The target is a metalloregulator of the ArsR/SmtB family of transcription factors, from Alteromonadaceae, and the binder is a 117-residue nanobody. The structures and binding effects described here were all computed, and none was measured.

Target sequence: MKMQTEHFFRCLADPVRLNLVLLLMHNSNKGELCSCELAEVLNEKLSTVSRHLVLLRNKGIVKENRHELWLYYQMSDELPSWAQDILNSCYQGNQHRLLALPALFQGKGEQRLCS

Starting nanobody: QVQLQESGGGLVQAGGSLRLSCAASGSSLSTNAVGWYRQAPGKQRELVAVINRDYSSFADSVKGRFTISRDNAKNTVYLQMDSLRPEDTAVYYCNANDGPFSGLNYWGQGTQVTVSS

Modelled complex:
Amino acid sequence: MKMQTEHFFRCLADPVRLNLVLLLMHNSNKGELCSCELAEVLNEKLSTVSRHLVLLRNKGIVKENRHELWLYYQMSDELPSWAQDILNSCYQGNQHRLLALPALFQGKGEQRLCS
Amino acid sequence: QVQLQESGGGLVQAGGSLRLSCAASGSSLSTNAVGWYRQAPGKQRELVAVINRDYSSFADSVKGRFTISRDNAKNTVYLQMDSLRPEDTAVYYCNANDGPFSGLNYWGQGTQVTVSS
Repeated sequence: MKMQTEHFFRCLADPVRLNLVLLLMHNSNKGELCSCELAEVLNEKLSTVSRHLVLLRNKGIVKENRHELWLYYQMSDELPSWAQDILNSCYQGNQHRLLALPALFQGKGEQRLCS
Repeated sequence: QVQLQESGGGLVQAGGSLRLSCAASGSSLSTNAVGWYRQAPGKQRELVAVINRDYSSFADSVKGRFTISRDNAKNTVYLQMDSLRPEDTAVYYCNANDGPFSGLNYWGQGTQVTVSS
């Protein structure tokens, strides 16, 4: 799927979607997160987070996997190199957005919130 | 490959100060975002300070009391902790992370800070 540059930037020009991406990037070593975990960490309504995750999926920024009854999300592994470079730079310069968030990913990853 | 080593922790009275060091070996931290996290017993690990090329930022709980700096010649990041309180008691970890697409995510082993009342 070819990603259009302006659609990539437009999709990320939303505070909730940007925070979702940064959170998924931050948790990359623990794999994927479900929408309820993401909503809890961001203190957002689950319906709002789910809608934003669908938008991110449709643009190829995140990917969705089903495990039993729940949908899980992670950063897409099909992102073009230019988009990966932009996101890495964005992550490096915007880690302050992760301040005060719960440390969902500290050693407690053996039990998922949405199971 | 980068290895991070924290030092400078210890026991201090409330109102006192400590300076933590995060020394890197292997490669330079000059372009990395470096964060300090802390974890008190029974609590979640939390990010308290971050420094990158452009600026530093702090959690509200430590603003005005903690400062963060970088010495590129020594490849070391410092966390200066002033006006310490018992609630600052935790293991402090440094982290250098370039995001998932670079594959660079390094943690130190941690240093204990204990603030007595």

Numbering runs sequentially along each chain and follows no antibody scheme. The site was mostly helical, running along the target from Q84 to L104, with M25, S28, M75 and L79 nearby. At the start, the binder's CDR3 placed F101 in a largely hydrophobic patch, all three CDRs hydrogen-bonded to the target's Q92, and framework residue L47 rested against the target's L99.

## Trial 1: F101M

With F101M in CDR3, the binder's predicted association with the target deteriorated. The phenylalanine had sat among the target's M25, M75, L79, Q84, L87 and N88, with its backbone hydrogen-bonded to N88. The variant could not be placed reliably. Methionine is also hydrophobic, so the loss suggested that this patch prefers a broad, rigid ring to a flexible chain.

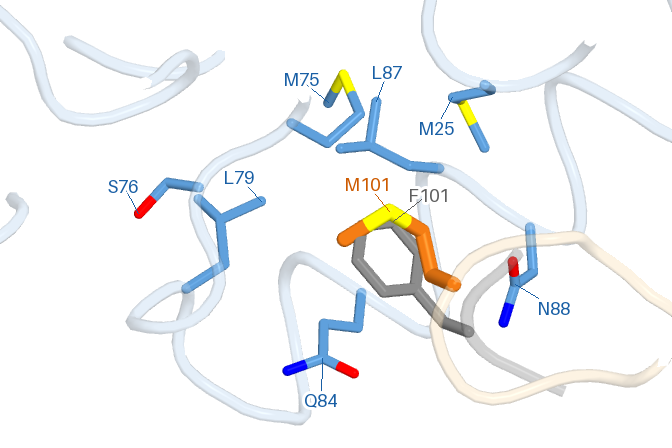
F101M, with the old side chain in gray, the new one in orange and target residues, including M25, L79 and L87, in blue. The close-ups each come from a single predicted structure, whose polar contacts are dashed; only those that persist from model to model count as bonds in the text.

## Trial 2: A33N and F101Q

Given A33N in CDR1 and F101Q, the variant was expected to bind less well than the starting design. A33 had lain against the target's Q92 and bonded to it through the backbone. No dependable pose emerged. A polar amide probably suited the hydrophobic patch poorly, although crowding at position 33 could also have contributed.

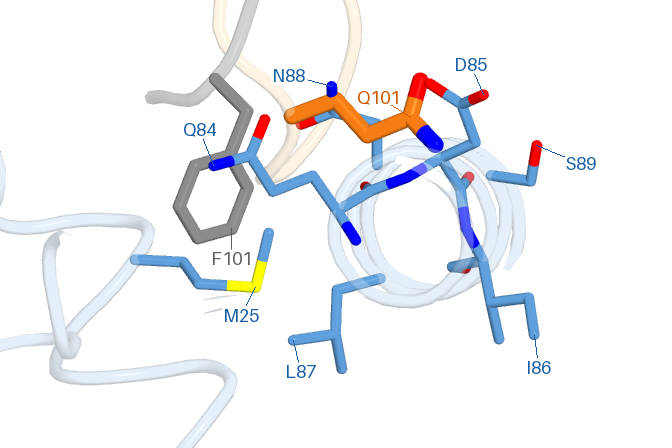
F101Q, laid onto the earlier pose, near the target's M25, Q84, L87 and N88.

## Trial 3: G99A

The G99A variant's affinity was estimated to be close to that of the starting design, which was kept. This CDR3 glycine had grazed the target's N88, Y91 and Q92. Alanine still brushed N88 and Q92, and the binder's Y37 gained a hydrogen bond to the target's H26. There seemed to be room for a methyl group, but little for it to do.

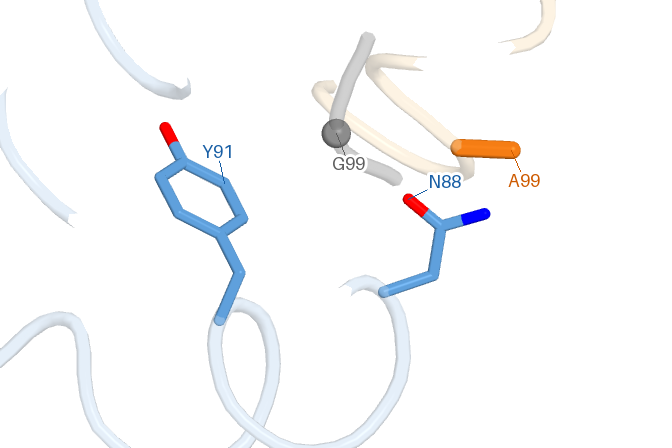
G99A beside the target's N88 and Y91.

## Trial 4: N32H, D98S and P100M

With N32H in CDR1 and D98S and P100M in CDR3, modelled binding weakened. N32 had only skimmed the target's Q92, whereas D98 had bonded to it through both backbone and side chain, and P100 had leaned on the target's M25 and S28. The new arrangement was uncertain. Shortening the aspartate or giving up proline's rigidity may have loosened the loop.

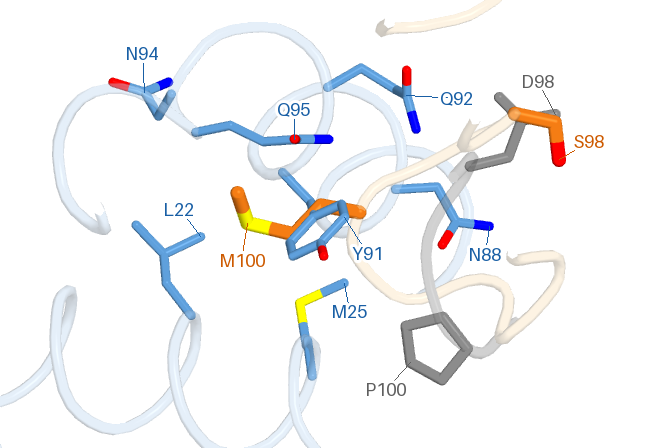
P100M and D98S, laid onto the earlier pose, with the target's M25, Y91 and Q92.

## Trial 5: V50S and F58W

Given V50S and F58W in CDR2, the variant was expected to fall short of the starting design in binding. V50 had made glancing contact with the target's Q95 and H96, and F58 with its L99. Such light contacts did not explain the loss, and the variant offered no trustworthy pose to inspect.

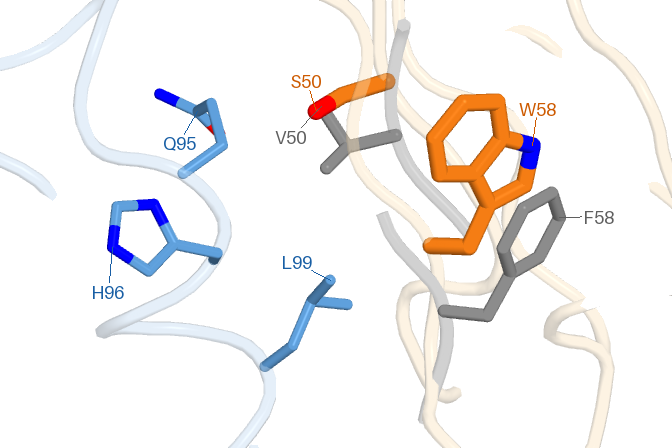
V50S and F58W near the target's Q95, H96 and L99.

## Trial 6: G99D, F101Q and N105Y

The affinity of the variant with G99D, F101Q and N105Y, all in CDR3, was estimated to be lower than the starting design's. Its contacts were unresolved. G99 and N105 had been marginal, the latter just reaching the target's N29. Losing the ring at 101 was therefore a plausible cause, though its effect could not be separated from the others.

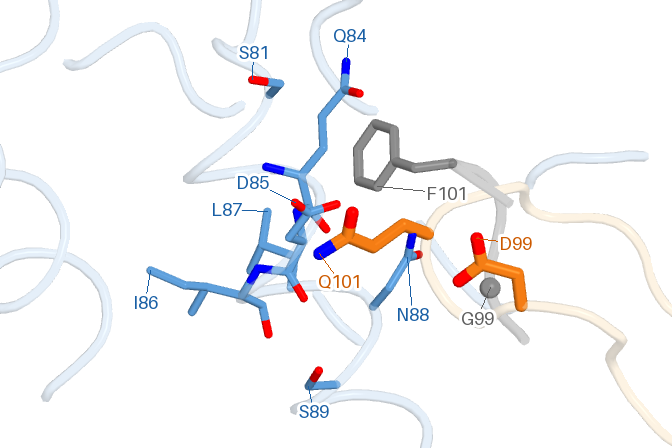
F101Q and G99D, laid onto the earlier pose, by the target's Q84, L87 and N88.

## Trial 7: N97F

With N97F in CDR3, predicted association improved, and this became the best design so far. The asparagine had rested on the target's Y91 and made a backbone hydrogen bond to Q92. Phenylalanine lost that bond but lay against both Y91 and the target's H26. Burying a ring against these aromatic neighbours probably more than repaid the loss.

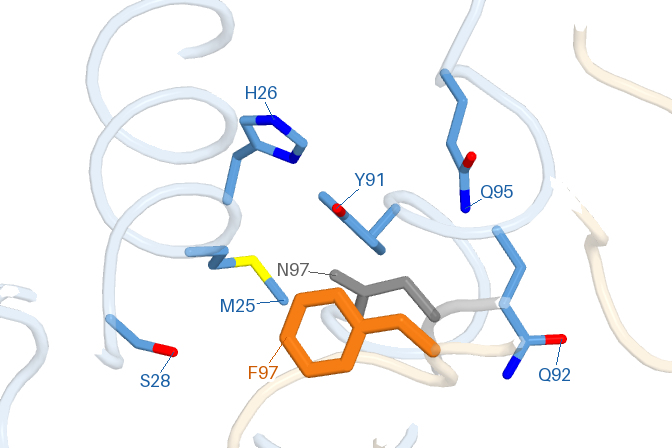
N97F among the target's H26, Y91 and Q92.

## Trial 8: S57Y and F58L

Given S57Y and F58L in CDR2, the variant was expected to bind less well than the N97F design. S57 had lightly touched the target's H96 and L99, and F58 had brushed that same leucine. No clear binding mode remained, and the old contacts did not reveal whether the added bulk or the missing ring mattered.

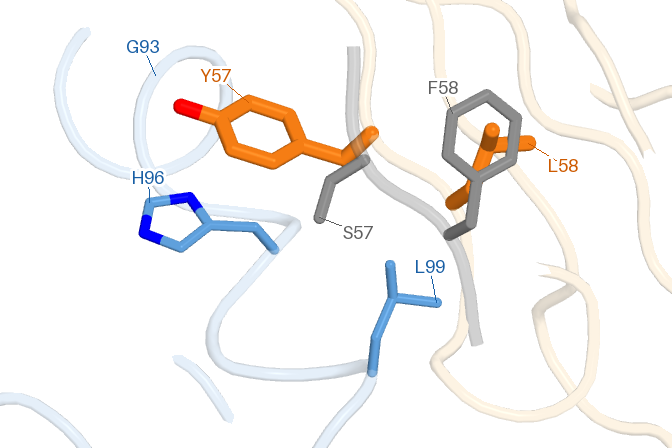
S57Y and F58L near the target's G93, H96 and L99.

## Trial 9: N52S and G99L

The affinity of the variant with N52S and G99L was estimated to be lower than that of the N97F design. N52, in CDR2, had hydrogen-bonded to the backbone of the target's Q92, while G99 lay at the edge of N88 and Y91. Serine may have been too short for that bond, or leucine too large for the loop, but there was no reliable pose to check.

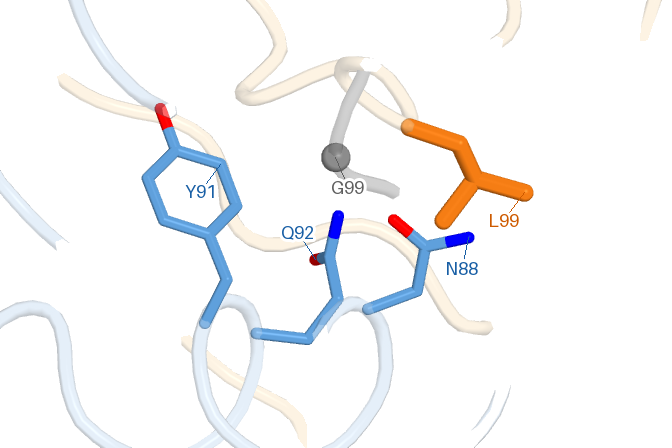
G99L beside the target's N88, Y91 and Q92.

## Trial 10: A33N, G99S and F101H

With A33N, G99S and F101H, predicted association fell far below that of the N97F design. A33 had sat against the target's Q92, G99 had made little contact, and F101 had occupied the hydrophobic patch. The variant's placement was unclear. Histidine is smaller and more polar than phenylalanine and may have served the patch poorly, though any of the substitutions could have contributed.

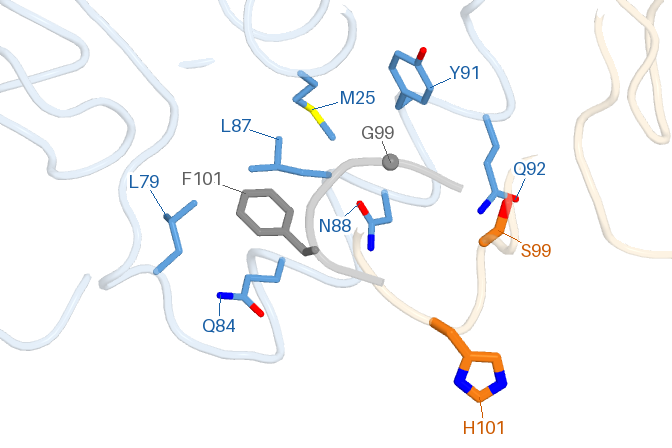
F101H and G99S, laid onto the earlier pose, with the target's M25, L87, N88 and Y91.

## Trial 11: N32Y, F97N and D98K

Given N32Y, F97N and D98K, the variant was expected to surpass the N97F design in binding by a wide margin, and it became the best design so far. Y32 grazed the target's Q92, where N32 had made no steady contact. The restored N97 exchanged packing against the target's H26 and Y91 for a backbone hydrogen bond to Q92 and a hydrogen bond to Q95. K98 stayed against Q92 but lost the aspartate's backbone bond.

Nearby, the binder's T31 gained a backbone bond to the target's Q92, and P100 traded the target's S28 for Y91. Since position 97 was back where it began, the advance over the starting design belonged to N32Y and D98K as a pair. Their own contacts were modest, so they may have acted by reseating the loops.

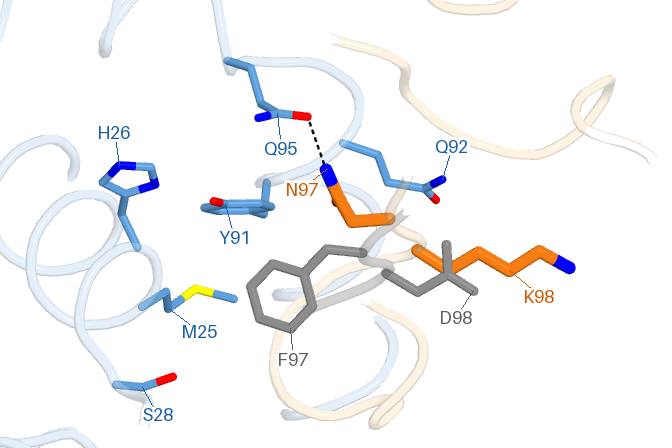
F97N and D98K with the target's H26, Y91, Q92 and Q95.

## Trial 12: A33S, K98G and P100A

The affinity of the variant with A33S, K98G and P100A was estimated to be far lower than that of the best design so far. S33 swapped packing against the target's Q92 for hydrogen bonds to Q92 and Q95, while G98 scarcely reached Q92. A100 kept the target's M25, lost Y91, and made backbone bonds to S28 and N88. The binder's Y37 and N97 gained bonds to the target's H26 and Y91, respectively, and T31 lost its bond to Q92. The added hydrogen bonds, which must compete with water, apparently could not offset poorer packing and a more flexible CDR3.

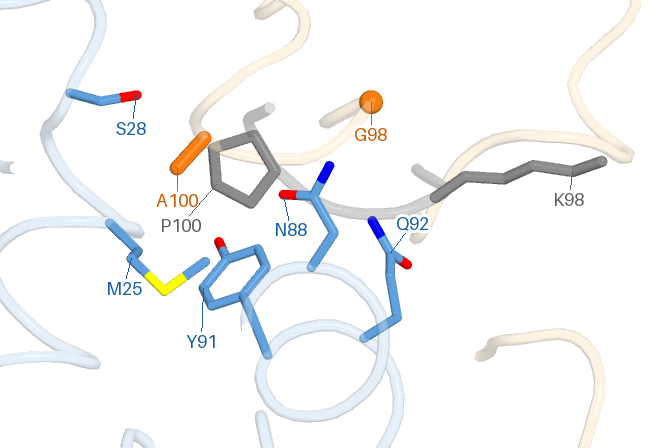
P100A and K98G near the target's M25, S28, N88 and Q92.

## Trial 13: N52Y and F101Y

With N52Y and F101Y, modelled association improved, and both were carried forward in the new best design so far. Y52 replaced a hydrogen bond to the target's Q92 backbone with packing across Q92 and G93, where the absence of a side chain plausibly lets a ring lie close to the helix. Y101 kept the phenylalanine's contacts, including the backbone bond, except for the target's M75. Neither substitution could be credited alone.

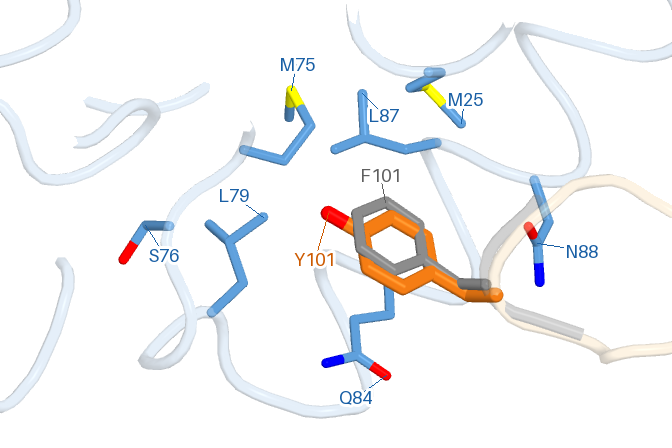
F101Y among the target's M25, M75, L79, L87 and N88.

## Trial 14: V50S, N97A and S102Y

Given V50S, N97A and S102Y, the variant was expected to fall far short of the best design so far in binding. By now V50 rested against the target's Q95, N97 made a backbone bond to Q92, and S102 in CDR3 just touched the target's N88. No convincing pose was obtained. Trimming positions 50 and 97 may have left gaps, or the new tyrosine may have crowded the loop.

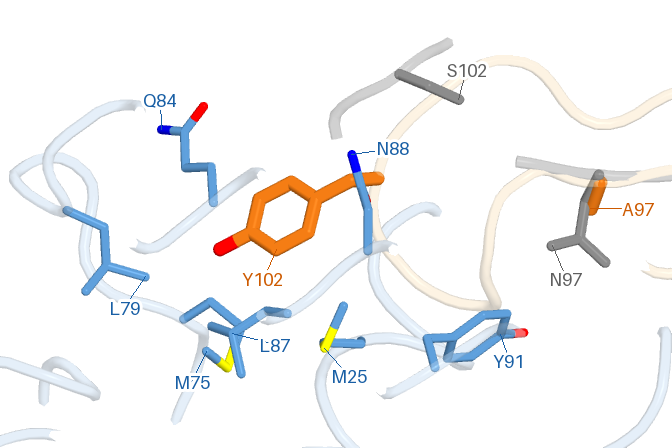
S102Y and N97A, laid onto the earlier pose, by the target's Q84, N88 and Y91.

## Trial 15: K98N and G99N

The affinity of the variant with K98N and G99N was estimated to be far lower than that of the best design so far. Both original residues had only skimmed the target around N88 and Q92, and the variant could not be positioned with confidence. Lost contacts hardly explained so large a drop, and a change in the shape of CDR3 seemed more likely.

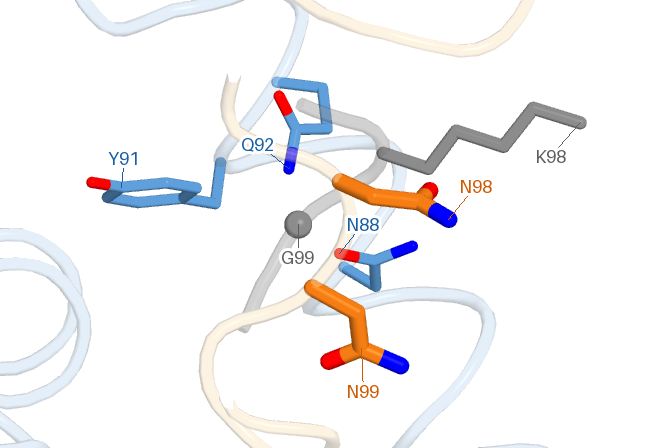
K98N and G99N beside the target's N88, Y91 and Q92.

## Trial 16: Y52N, K98G and Y101W

With Y52N, K98G and Y101W, predicted association deteriorated sharply. N52 kept only faint contact with the target's Q92 and G93, and G98, like the lysine, touched little. W101 occupied the patch and reached the target's M75 but lost the backbone bond to N88. The binder's T31 lost its bond to the target's Q92 as A33 gained one, and P100 left the target's Y91 as N97 packed against it and bonded to it. A large ring at 101 was evidently not enough to preserve modelled binding in this combination.

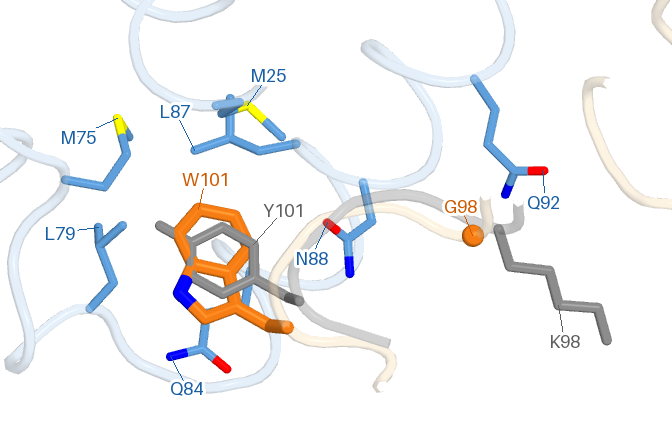
Y101W and K98G with the target's M25, M75, N88 and Q92.

## Trial 17: Y52F

Given Y52F, the variant was expected to roughly equal the best design so far in binding, and tyrosine was retained. Phenylalanine covered the target's Q92 and G93 just as tyrosine had. This single substitution suggested that the hydroxyl added little and that the ring supplied the useful contact.

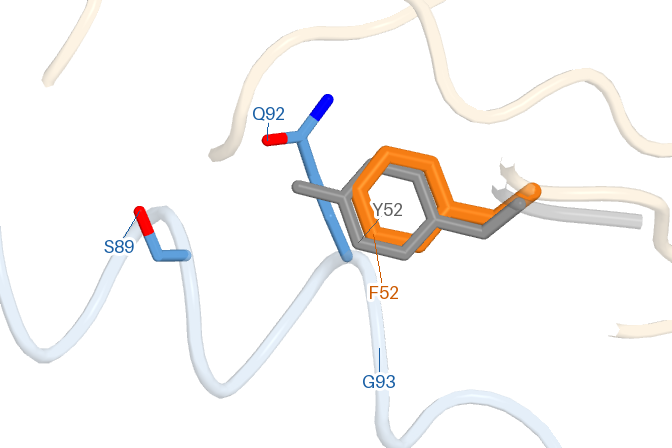
Y52F by the target's S89, Q92 and G93.

## Trial 18: N97D and Y101F

The affinity of the variant with N97D and Y101F was estimated to be close to that of the best design so far, and neither substitution was kept. D97 preserved the backbone bond to the target's Q92, which needs no side-chain amide, and F101 regained the target's M75. The binder's Q44 also met the target's Q106, and Y52 bonded to Q92. Unless opposing effects cancelled, either ring served at 101.

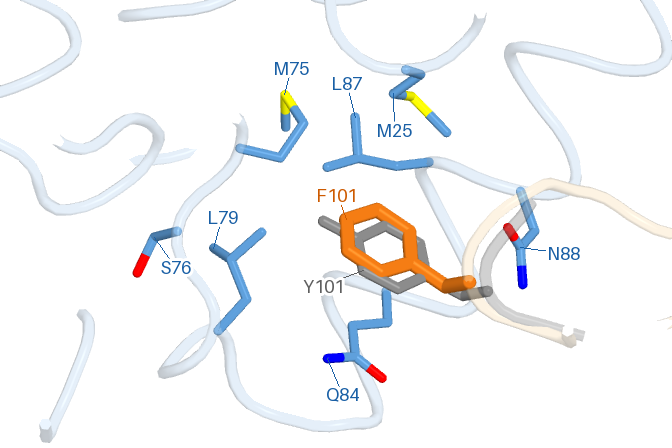
Y101F among the target's M25, M75, L79 and L87.

## Trial 19: F58T and Y101Q

With F58T and Y101Q, computed association fell far below that of the best design so far. T58 brushed the target's L99 as F58 had, and Y52 gained a bond to the target's Q92. Q101 kept the backbone bond to the target's N88 but packed only against M75, giving up the ring's packing with M25, L79, Q84, L87 and N88. That loss was the likelier explanation, although F58T may have shared in it.

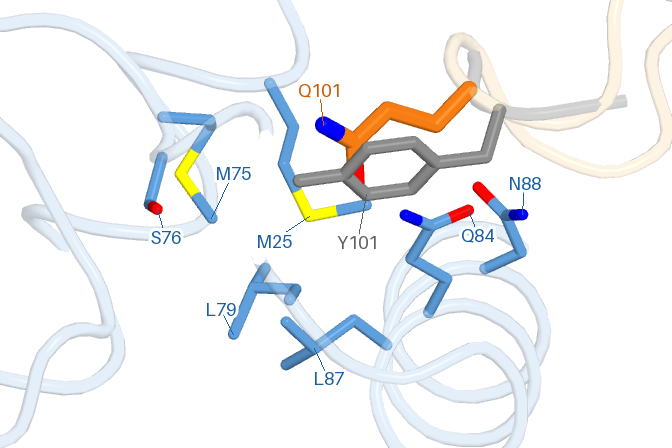
Y101Q with the target's M25, M75, L79, L87 and N88.

## What the predictions favor

The best design overall came from trial 13 and differed from the start by N32Y, N52Y, D98K and F101Y. It was predicted to bind far better than the start, although its modelled interface was only moderately certain.

Final nanobody: QVQLQESGGGLVQAGGSLRLSCAASGSSLSTYAVGWYRQAPGKQRELVAVIYRDYSSFADSVKGRFTISRDNAKNTVYLQMDSLRPEDTAVYYCNANKGPYSGLNYWGQGTQVTVSS

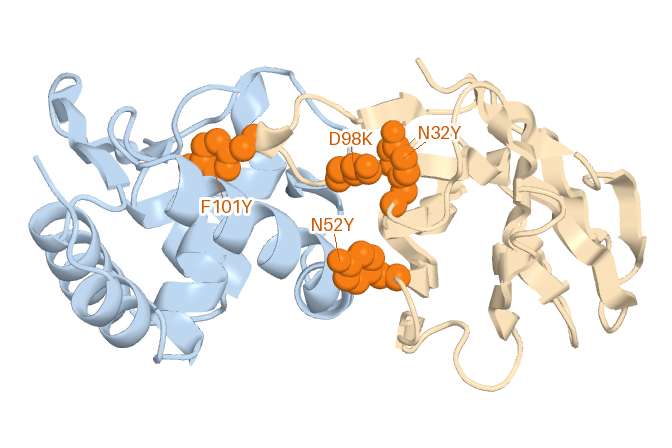
The final complex, with the target in pale blue, the binder in pale orange and the side chains that differ from the start as orange spheres.

The predictions favored aromatic rings at binder positions 101 and 52, with tyrosine or phenylalanine serving at either. The first occupied the target's patch around M25, L79 and L87, and the second covered its Q92 and G93. The binder's T31 and N97 made backbone bonds to Q92, with a small A33 alongside, and Y32 and K98 were favored as a pair. Position 97 accepted asparagine, aspartate or, in the starting background, phenylalanine. Supporting contacts came from P100 against the target's M25 and Y91, V50 against its Q95, S57 against its H96, and framework residues L47 and Q44 against its L99 and A103.

The predictions argued against methionine at 101. Less directly, because these came in combinations, they also disfavored glutamine or histidine there, glycine at 98, anything larger than alanine at 99, and replacing A33, V50, F58 or P100. On this target, extra hydrogen bonds appeared to be a poor exchange for close packing and a well-shaped CDR3.